Side-chain swaps in a minibinder for a cyanobacterial synthase

A tryptophan, the only one in the target sequence, lies on a helix among aromatic, aliphatic and polar neighbors. The target is isopropylmalate/homocitrate/citramalate synthase from Cyanophyceae, possibly a single domain of it, and the binder is a helical minibinder of 77 residues. No binding was measured, and all structures and outcomes are computational predictions.

Target sequence: MTASDPHNQHFLAPQSRYYGHFSAVNLAFNAQLQEFTRRVNILCDLETGGKITPQEAFEDIKQLWQQLSDRYQALGLSERADD

Starting binder: MSDAFREFLNIGGYSKALFKELKEAMKKSEESKSLKKRLKRIKKVFKRAKKSSSSTEQKKDAEAGIEMIDELLEALS

Predicted structure:
């Protein structure tokens, strides 16, 4: 039962949908959030399959979260620059 | 927004701003079911990391991560 996660097949995941806000920050951040969760699913698969330990997966996910936070901050600053 | 990413596990000052933006983006996303499934997977990994952790600091970090995921899941409810 530990290896029965079909979520790893999300390589066909659709493009993020624009949901009515016209802010570039909201659209770009949604794409970054989707990418974050996609990469995390790969780490979860590796941990479930015994390729990495739970601690290794957790640490790698923390790094991905840090990257997401950095990009969120950059997107917020970029939007305020008002191209 | 200030950078609090290194302290996000403590949900320090400006992690709240990131959580707010995450919740808003996730509520507006047409892919909320896919996001919910992914968040639940992350939570399972964090729970295993908490259980197998050899350090009190690692357990606290894992618990903070679990709380973060639960808040995101609640936003999708």

Each variant is made from the best design so far, called the parent, and compared with it.

Modeling suggests that with L18A, in helix 2, the binder gains a great deal of affinity. The starting design has no reliable placement on the target, whereas the variant docks with A18 just grazing target Y72 and Q73. Since alanine contributes so little contact, the benefit probably comes from removing an obstructive leucine. This variant becomes the parent.

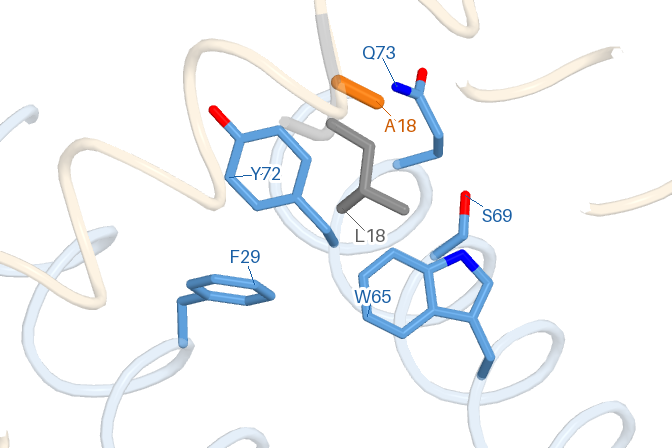
L18A near target F29, W65, S69, Y72 and Q73, with the old side chain gray, the new one orange and target residues blue. Each close-up shows one of several predicted models, with close polar atoms joined by dashes; the text follows the consensus of the predictions, so the two can differ.

When F8L is put into helix 1, predicted affinity holds. Binder F8 lies against target W65 and S69, and leucine lies against W65 and Q66, so a smaller hydrophobic group appears adequate. New packing elsewhere accompanies the loss of a salt bridge from binder D61 to target K62. The parent is kept.

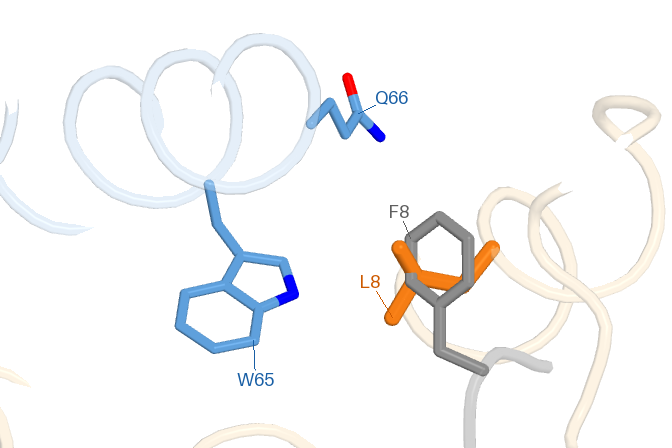
F8L beside target W65 and Q66, with the parent laid onto the variant's pose.

S53Q, applied to a binder loop, yields a variant predicted to be equivalent to the parent. Serine and glutamine both only brush target Q55, so the longer polar side chain seems to find nothing more to engage. The swap is not carried forward.

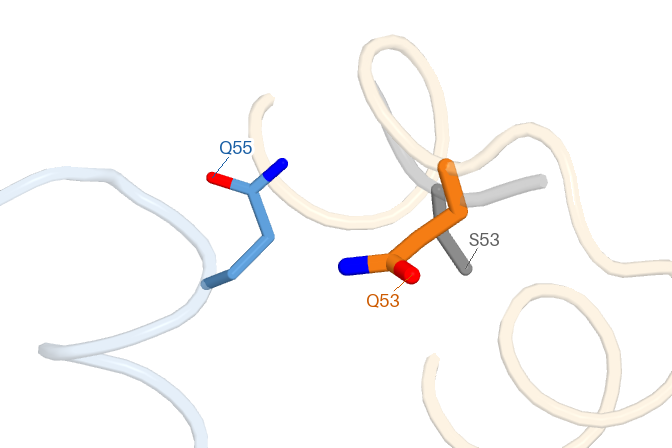
S53Q beside target Q55.

Relative to the parent, I42L in helix 3 makes the modeled interaction far weaker. Binder I42 rests on target V40 and I61, and with leucine the binder cannot be placed with confidence. The two side chains match in size and are both hydrophobic, which suggests that the branching of isoleucine matters to the fit. I42 stays.

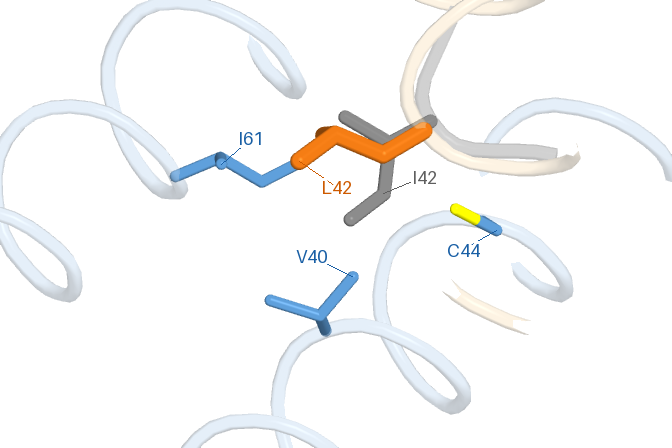
I42L with target V40, C44 and I61.

Incorporating R48I, also in helix 3, is expected to reduce affinity sharply. Binder R48 forms a salt bridge with target E47 and leans on P54. Isoleucine cannot pair with a carboxylate, which may explain why the variant lacks a dependable pose. The swap is dropped.

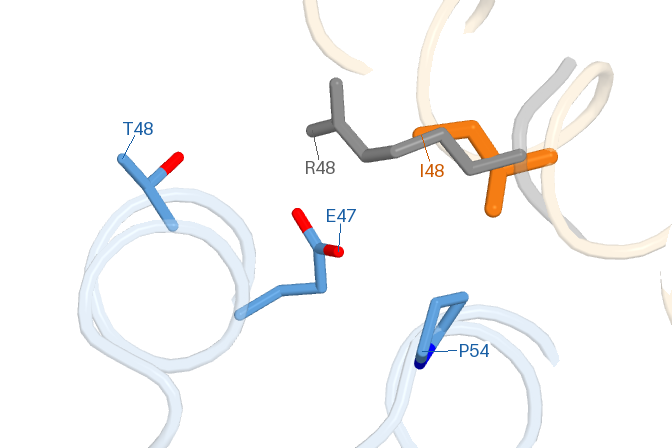
R48I with target E47, T48 and P54.

Predicted affinity after S52L, at the end of helix 3, is greatly reduced. Binder S52 hardly reaches target P54, yet with leucine the docking becomes uncertain. So faint a contact does not explain the loss, although there may be no room for a larger group. Serine is retained.

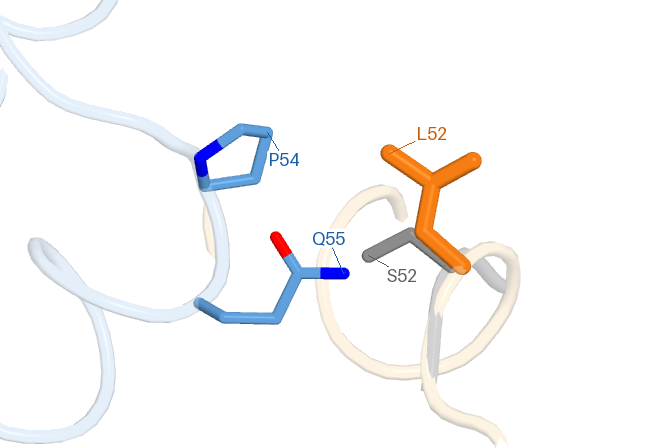
S52L near target P54 and Q55.

Modeling suggests that with A4I+F5Y+M26L+E31H the binder retains its affinity. In helix 1, binder A4 packs against target K62 and binder F5 against F58, K62 and W65, but neither replacement keeps a stable contact. In helix 2, L26 adds target F29 and W65 to the L33 contact made by methionine. In helix 3, H31 preserves the hydrogen bond to target Q34 and also meets N30. Gains and losses may cancel, but no swap is isolated and none is adopted.

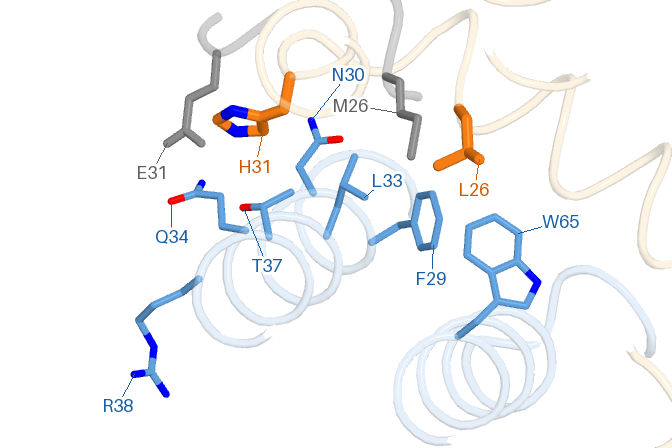
M26L+E31H with target F29, N30, L33, Q34 and W65.

When L72N is put into helix 4, computed affinity falls steeply. Binder L72 sits against target W65, and the asparagine variant has no convincing pose. A small polar amide is probably a poor cover for the indole ring, and it may also weaken the binder's own core. The parent stands.

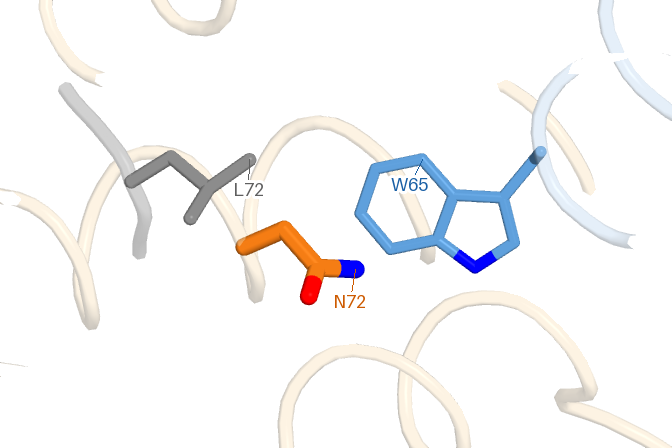
L72N beside target W65, with the variant laid onto the parent's pose.

Y14L, applied to the loop between helices 1 and 2, yields a binder predicted to be tighter. Tyrosine contacts target Q73, while leucine contacts both S69 and Q73. Binder L22 also gains packing with target Y72, as do binder E31 and L35 with target L33, so the smaller side chain may let the surfaces settle closer. This variant is the new parent.

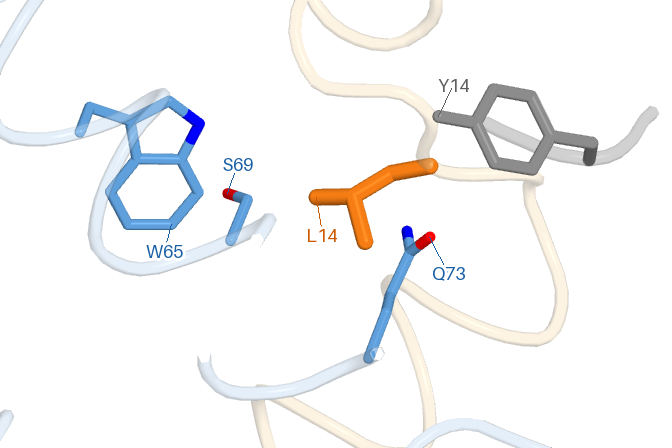
Y14L with target W65, S69 and Q73, the earlier binder laid onto the variant's pose.

Relative to the parent, E21K in helix 2 makes the modeled interaction neither stronger nor weaker. Lysine keeps the backbone hydrogen bond to target Y72 and the contact with S78, gives up packing on Y72 and forms a salt bridge with E79. The new charge pair brings no net benefit, perhaps because water competes for it. E21 is kept.

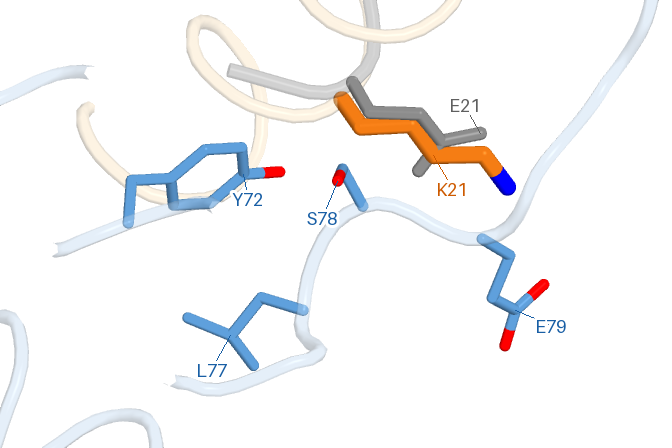
E21K with target Y72, L77, S78 and E79.

Incorporating E21Y at the same position is expected to reduce affinity severely. Tyrosine reaches target F22 and N26 as well as Y72, but the backbone hydrogen bond and the S78 contact disappear. Despite some gains elsewhere, binder L14, F19 and L22 lose their packing with target Q73, W65 and Y72, respectively. The bulky ring appears to make its contacts at its neighbors' expense, and it is rejected.

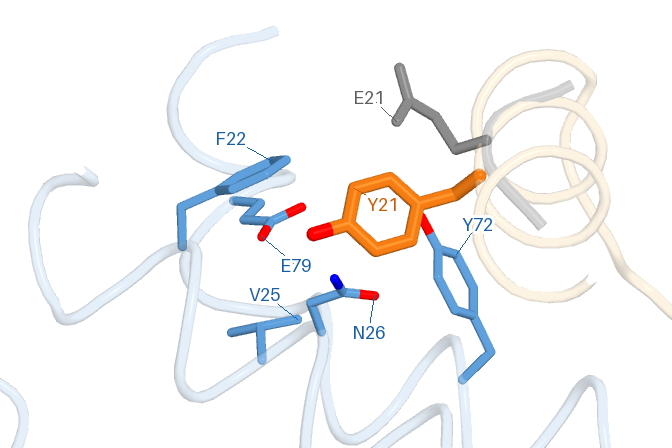
E21Y with target F22, V25, N26, Y72 and E79, the parent laid onto the variant's pose.

Predicted affinity after S34A, in helix 3, is essentially unchanged. Serine only skims target T37 and alanine has no consistent partner, so the hydroxyl probably contributes little. The parent remains as it is.

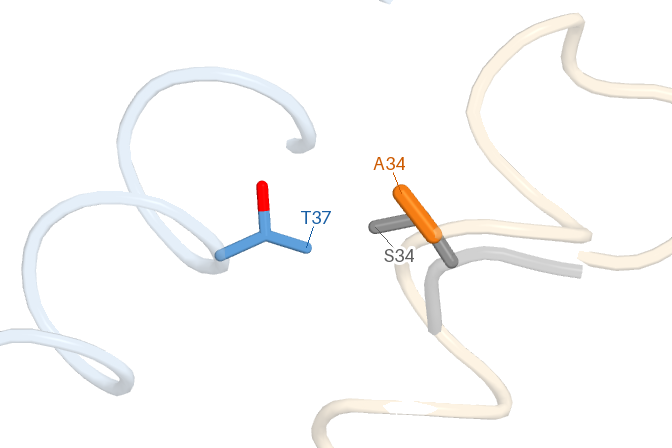
S34A near target T37.

Modeling suggests that with R38L, in helix 3, the binder gains affinity. Arginine lies against target T37 and N41 and hydrogen bonds to N41. Leucine forfeits that bond but touches both residues and adds target F36 and V40, while binder L35 loses its contact with F36. This partly hydrophobic patch seems ill suited to a long, charged side chain. The swap is carried forward.

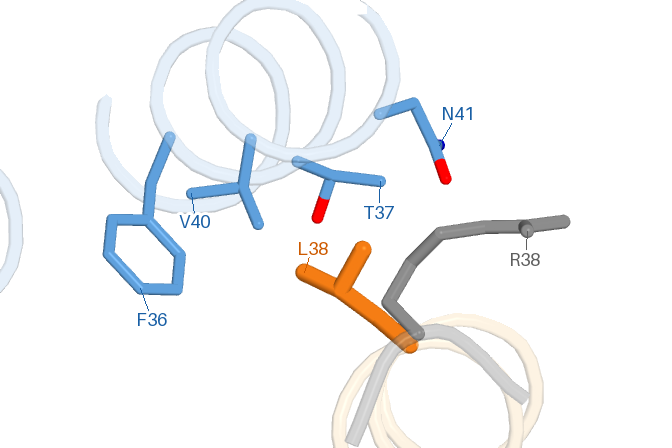
R38L with target F36, T37, V40 and N41.

When L22M+L38A+Q58E+D61N is put into the binder, predicted affinity rises. In helix 2, M22 keeps leucine's contacts with target F29, W65 and Y72 and extends to L68 and S69. It also makes a backbone hydrogen bond to Y72, which binder E21 no longer does. Binder A38 retreats to marginal contact with target T37, V40 and N41, and binder L35 regains target F36. In helix 4, E58 still meets target Q55, and N61 stays on target F58 without the salt bridge to K62. Flexible methionine may fill its aromatic surroundings better, but no single swap can be credited. All four enter the parent.

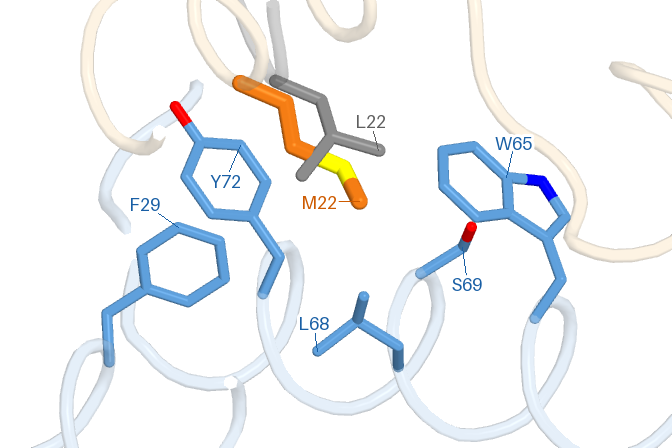
L22M with target F29, W65, L68, S69 and Y72.

A18L+S34V+I42L+M68I, applied across helices 2 to 4, yields a binder predicted to be far looser. Binder L18 and V34 replace glancing contacts with packing, the first on target F29 and Y72 and the second on T37. Binder L42 trades target F36 for C44, and I68 loses methionine's contact with target W65. The pose shifts, parting binder M22 from W65 and binder F8 from target F58. The earlier results for leucine at positions 18 and 42 make both plausible causes, though their shares are unknown. The set is discarded.

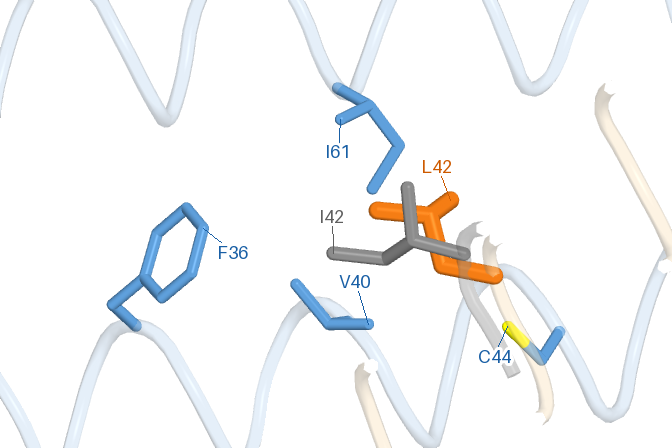
I42L with target F36, V40, C44 and I61.

Relative to the parent, A38R makes the modeled interaction weaker. Arginine restores the packing of helix 3 against target T37 and N41, which alanine scarcely reaches, but binder F8 comes away from target W65. Arginine has now fared worse than both leucine and alanine, which suggests that its length or charge is a liability here. A38 stays.

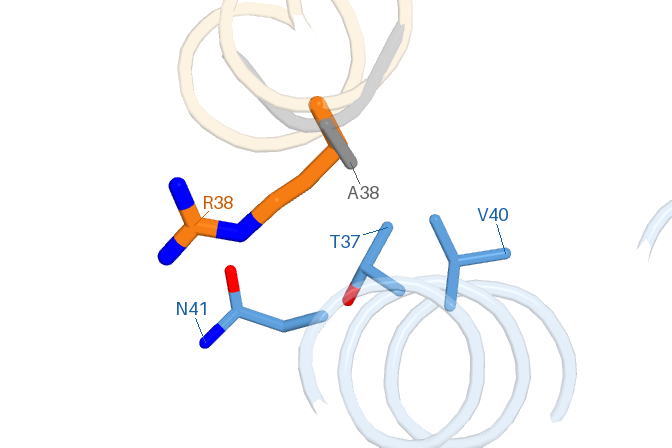
A38R with target T37, V40 and N41.

Incorporating E21A in helix 2 is not expected to alter affinity. Glutamate contacts target S78 in this parent, and alanine contacts Y72 instead. Together with the lysine variant, this implies that the position needs no particular charge. The swap is not adopted.

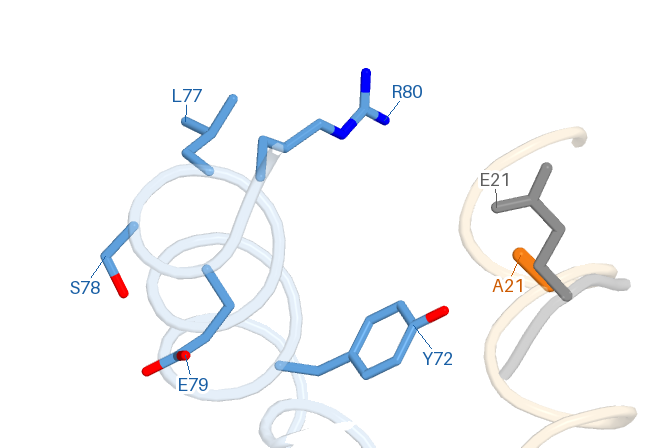
E21A with target Y72, L77, S78, E79 and R80.

Predicted affinity after S29K, in the loop between helices 2 and 3, is reduced. Serine hydrogen bonds to target N30, whereas lysine finds no lasting partner. Binder F8, M26 and E31 also lose packing with target W65, F29 and L33, respectively, so the short hydrogen bond may help seat the binder. S29 is retained.

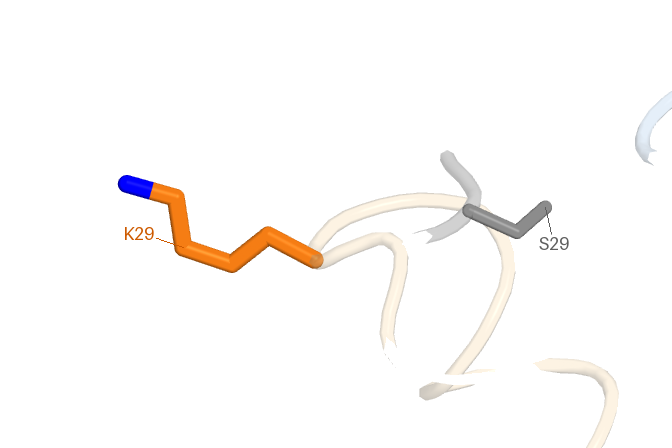
S29K, with the parent laid onto the variant's pose and no target residue drawn.

The best design overall is the L22M+L38A+Q58E+D61N variant, which differs from the start by Y14L+L18A+L22M+R38A+Q58E+D61N. It is predicted to bind far better than the starting design, and its interface is modeled with confidence.

Final binder: MSDAFREFLNIGGLSKAAFKEMKEAMKKSEESKSLKKALKRIKKVFKRAKKSSSSTEEKKNAEAGIEMIDELLEALS

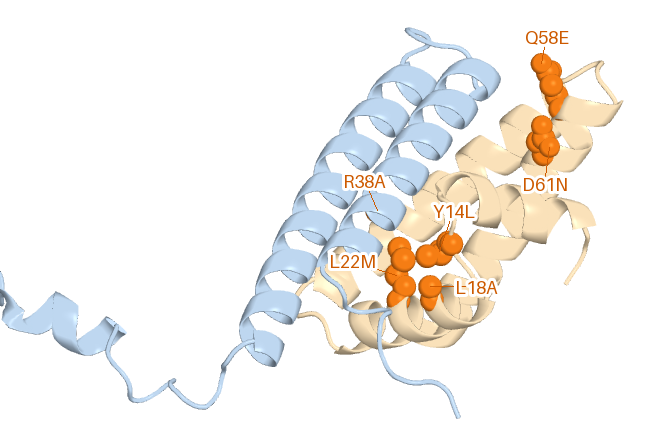
The whole final complex, with the target pale blue, the binder pale orange and side chains that differ from the start as orange spheres.

The predictions favor a binder that surrounds target W65 with hydrophobic side chains, here F8, F19, M22, M26, M68 and L72. Leucine can stand in at binder position 8, but polar asparagine is strongly disfavored at 72. Binder M22 links this cluster to target F29 and Y72, although its benefit is seen only alongside other swaps. A second hydrophobic patch, target F36, V40 and I61, prefers isoleucine to leucine at binder position 42, with binder F46 covering target F58 and I61 nearby. The favored polar contacts are an arginine at 48 paired with target E47 and a serine at 29 bonded to target N30.

Elsewhere the predictions favor modest size in the binder: alanine over leucine at 18, leucine over tyrosine at 14, serine over leucine at 52, and leucine or alanine over arginine at 38. Position 21 accepts glutamate, lysine or alanine but not tyrosine, and the single swaps at 34 and 53 make little difference. On this computed evidence, the changes to avoid are those that remove the polar anchors at 29 and 48, and those that add local contact while pulling the binder's hydrophobic side chains away from target W65.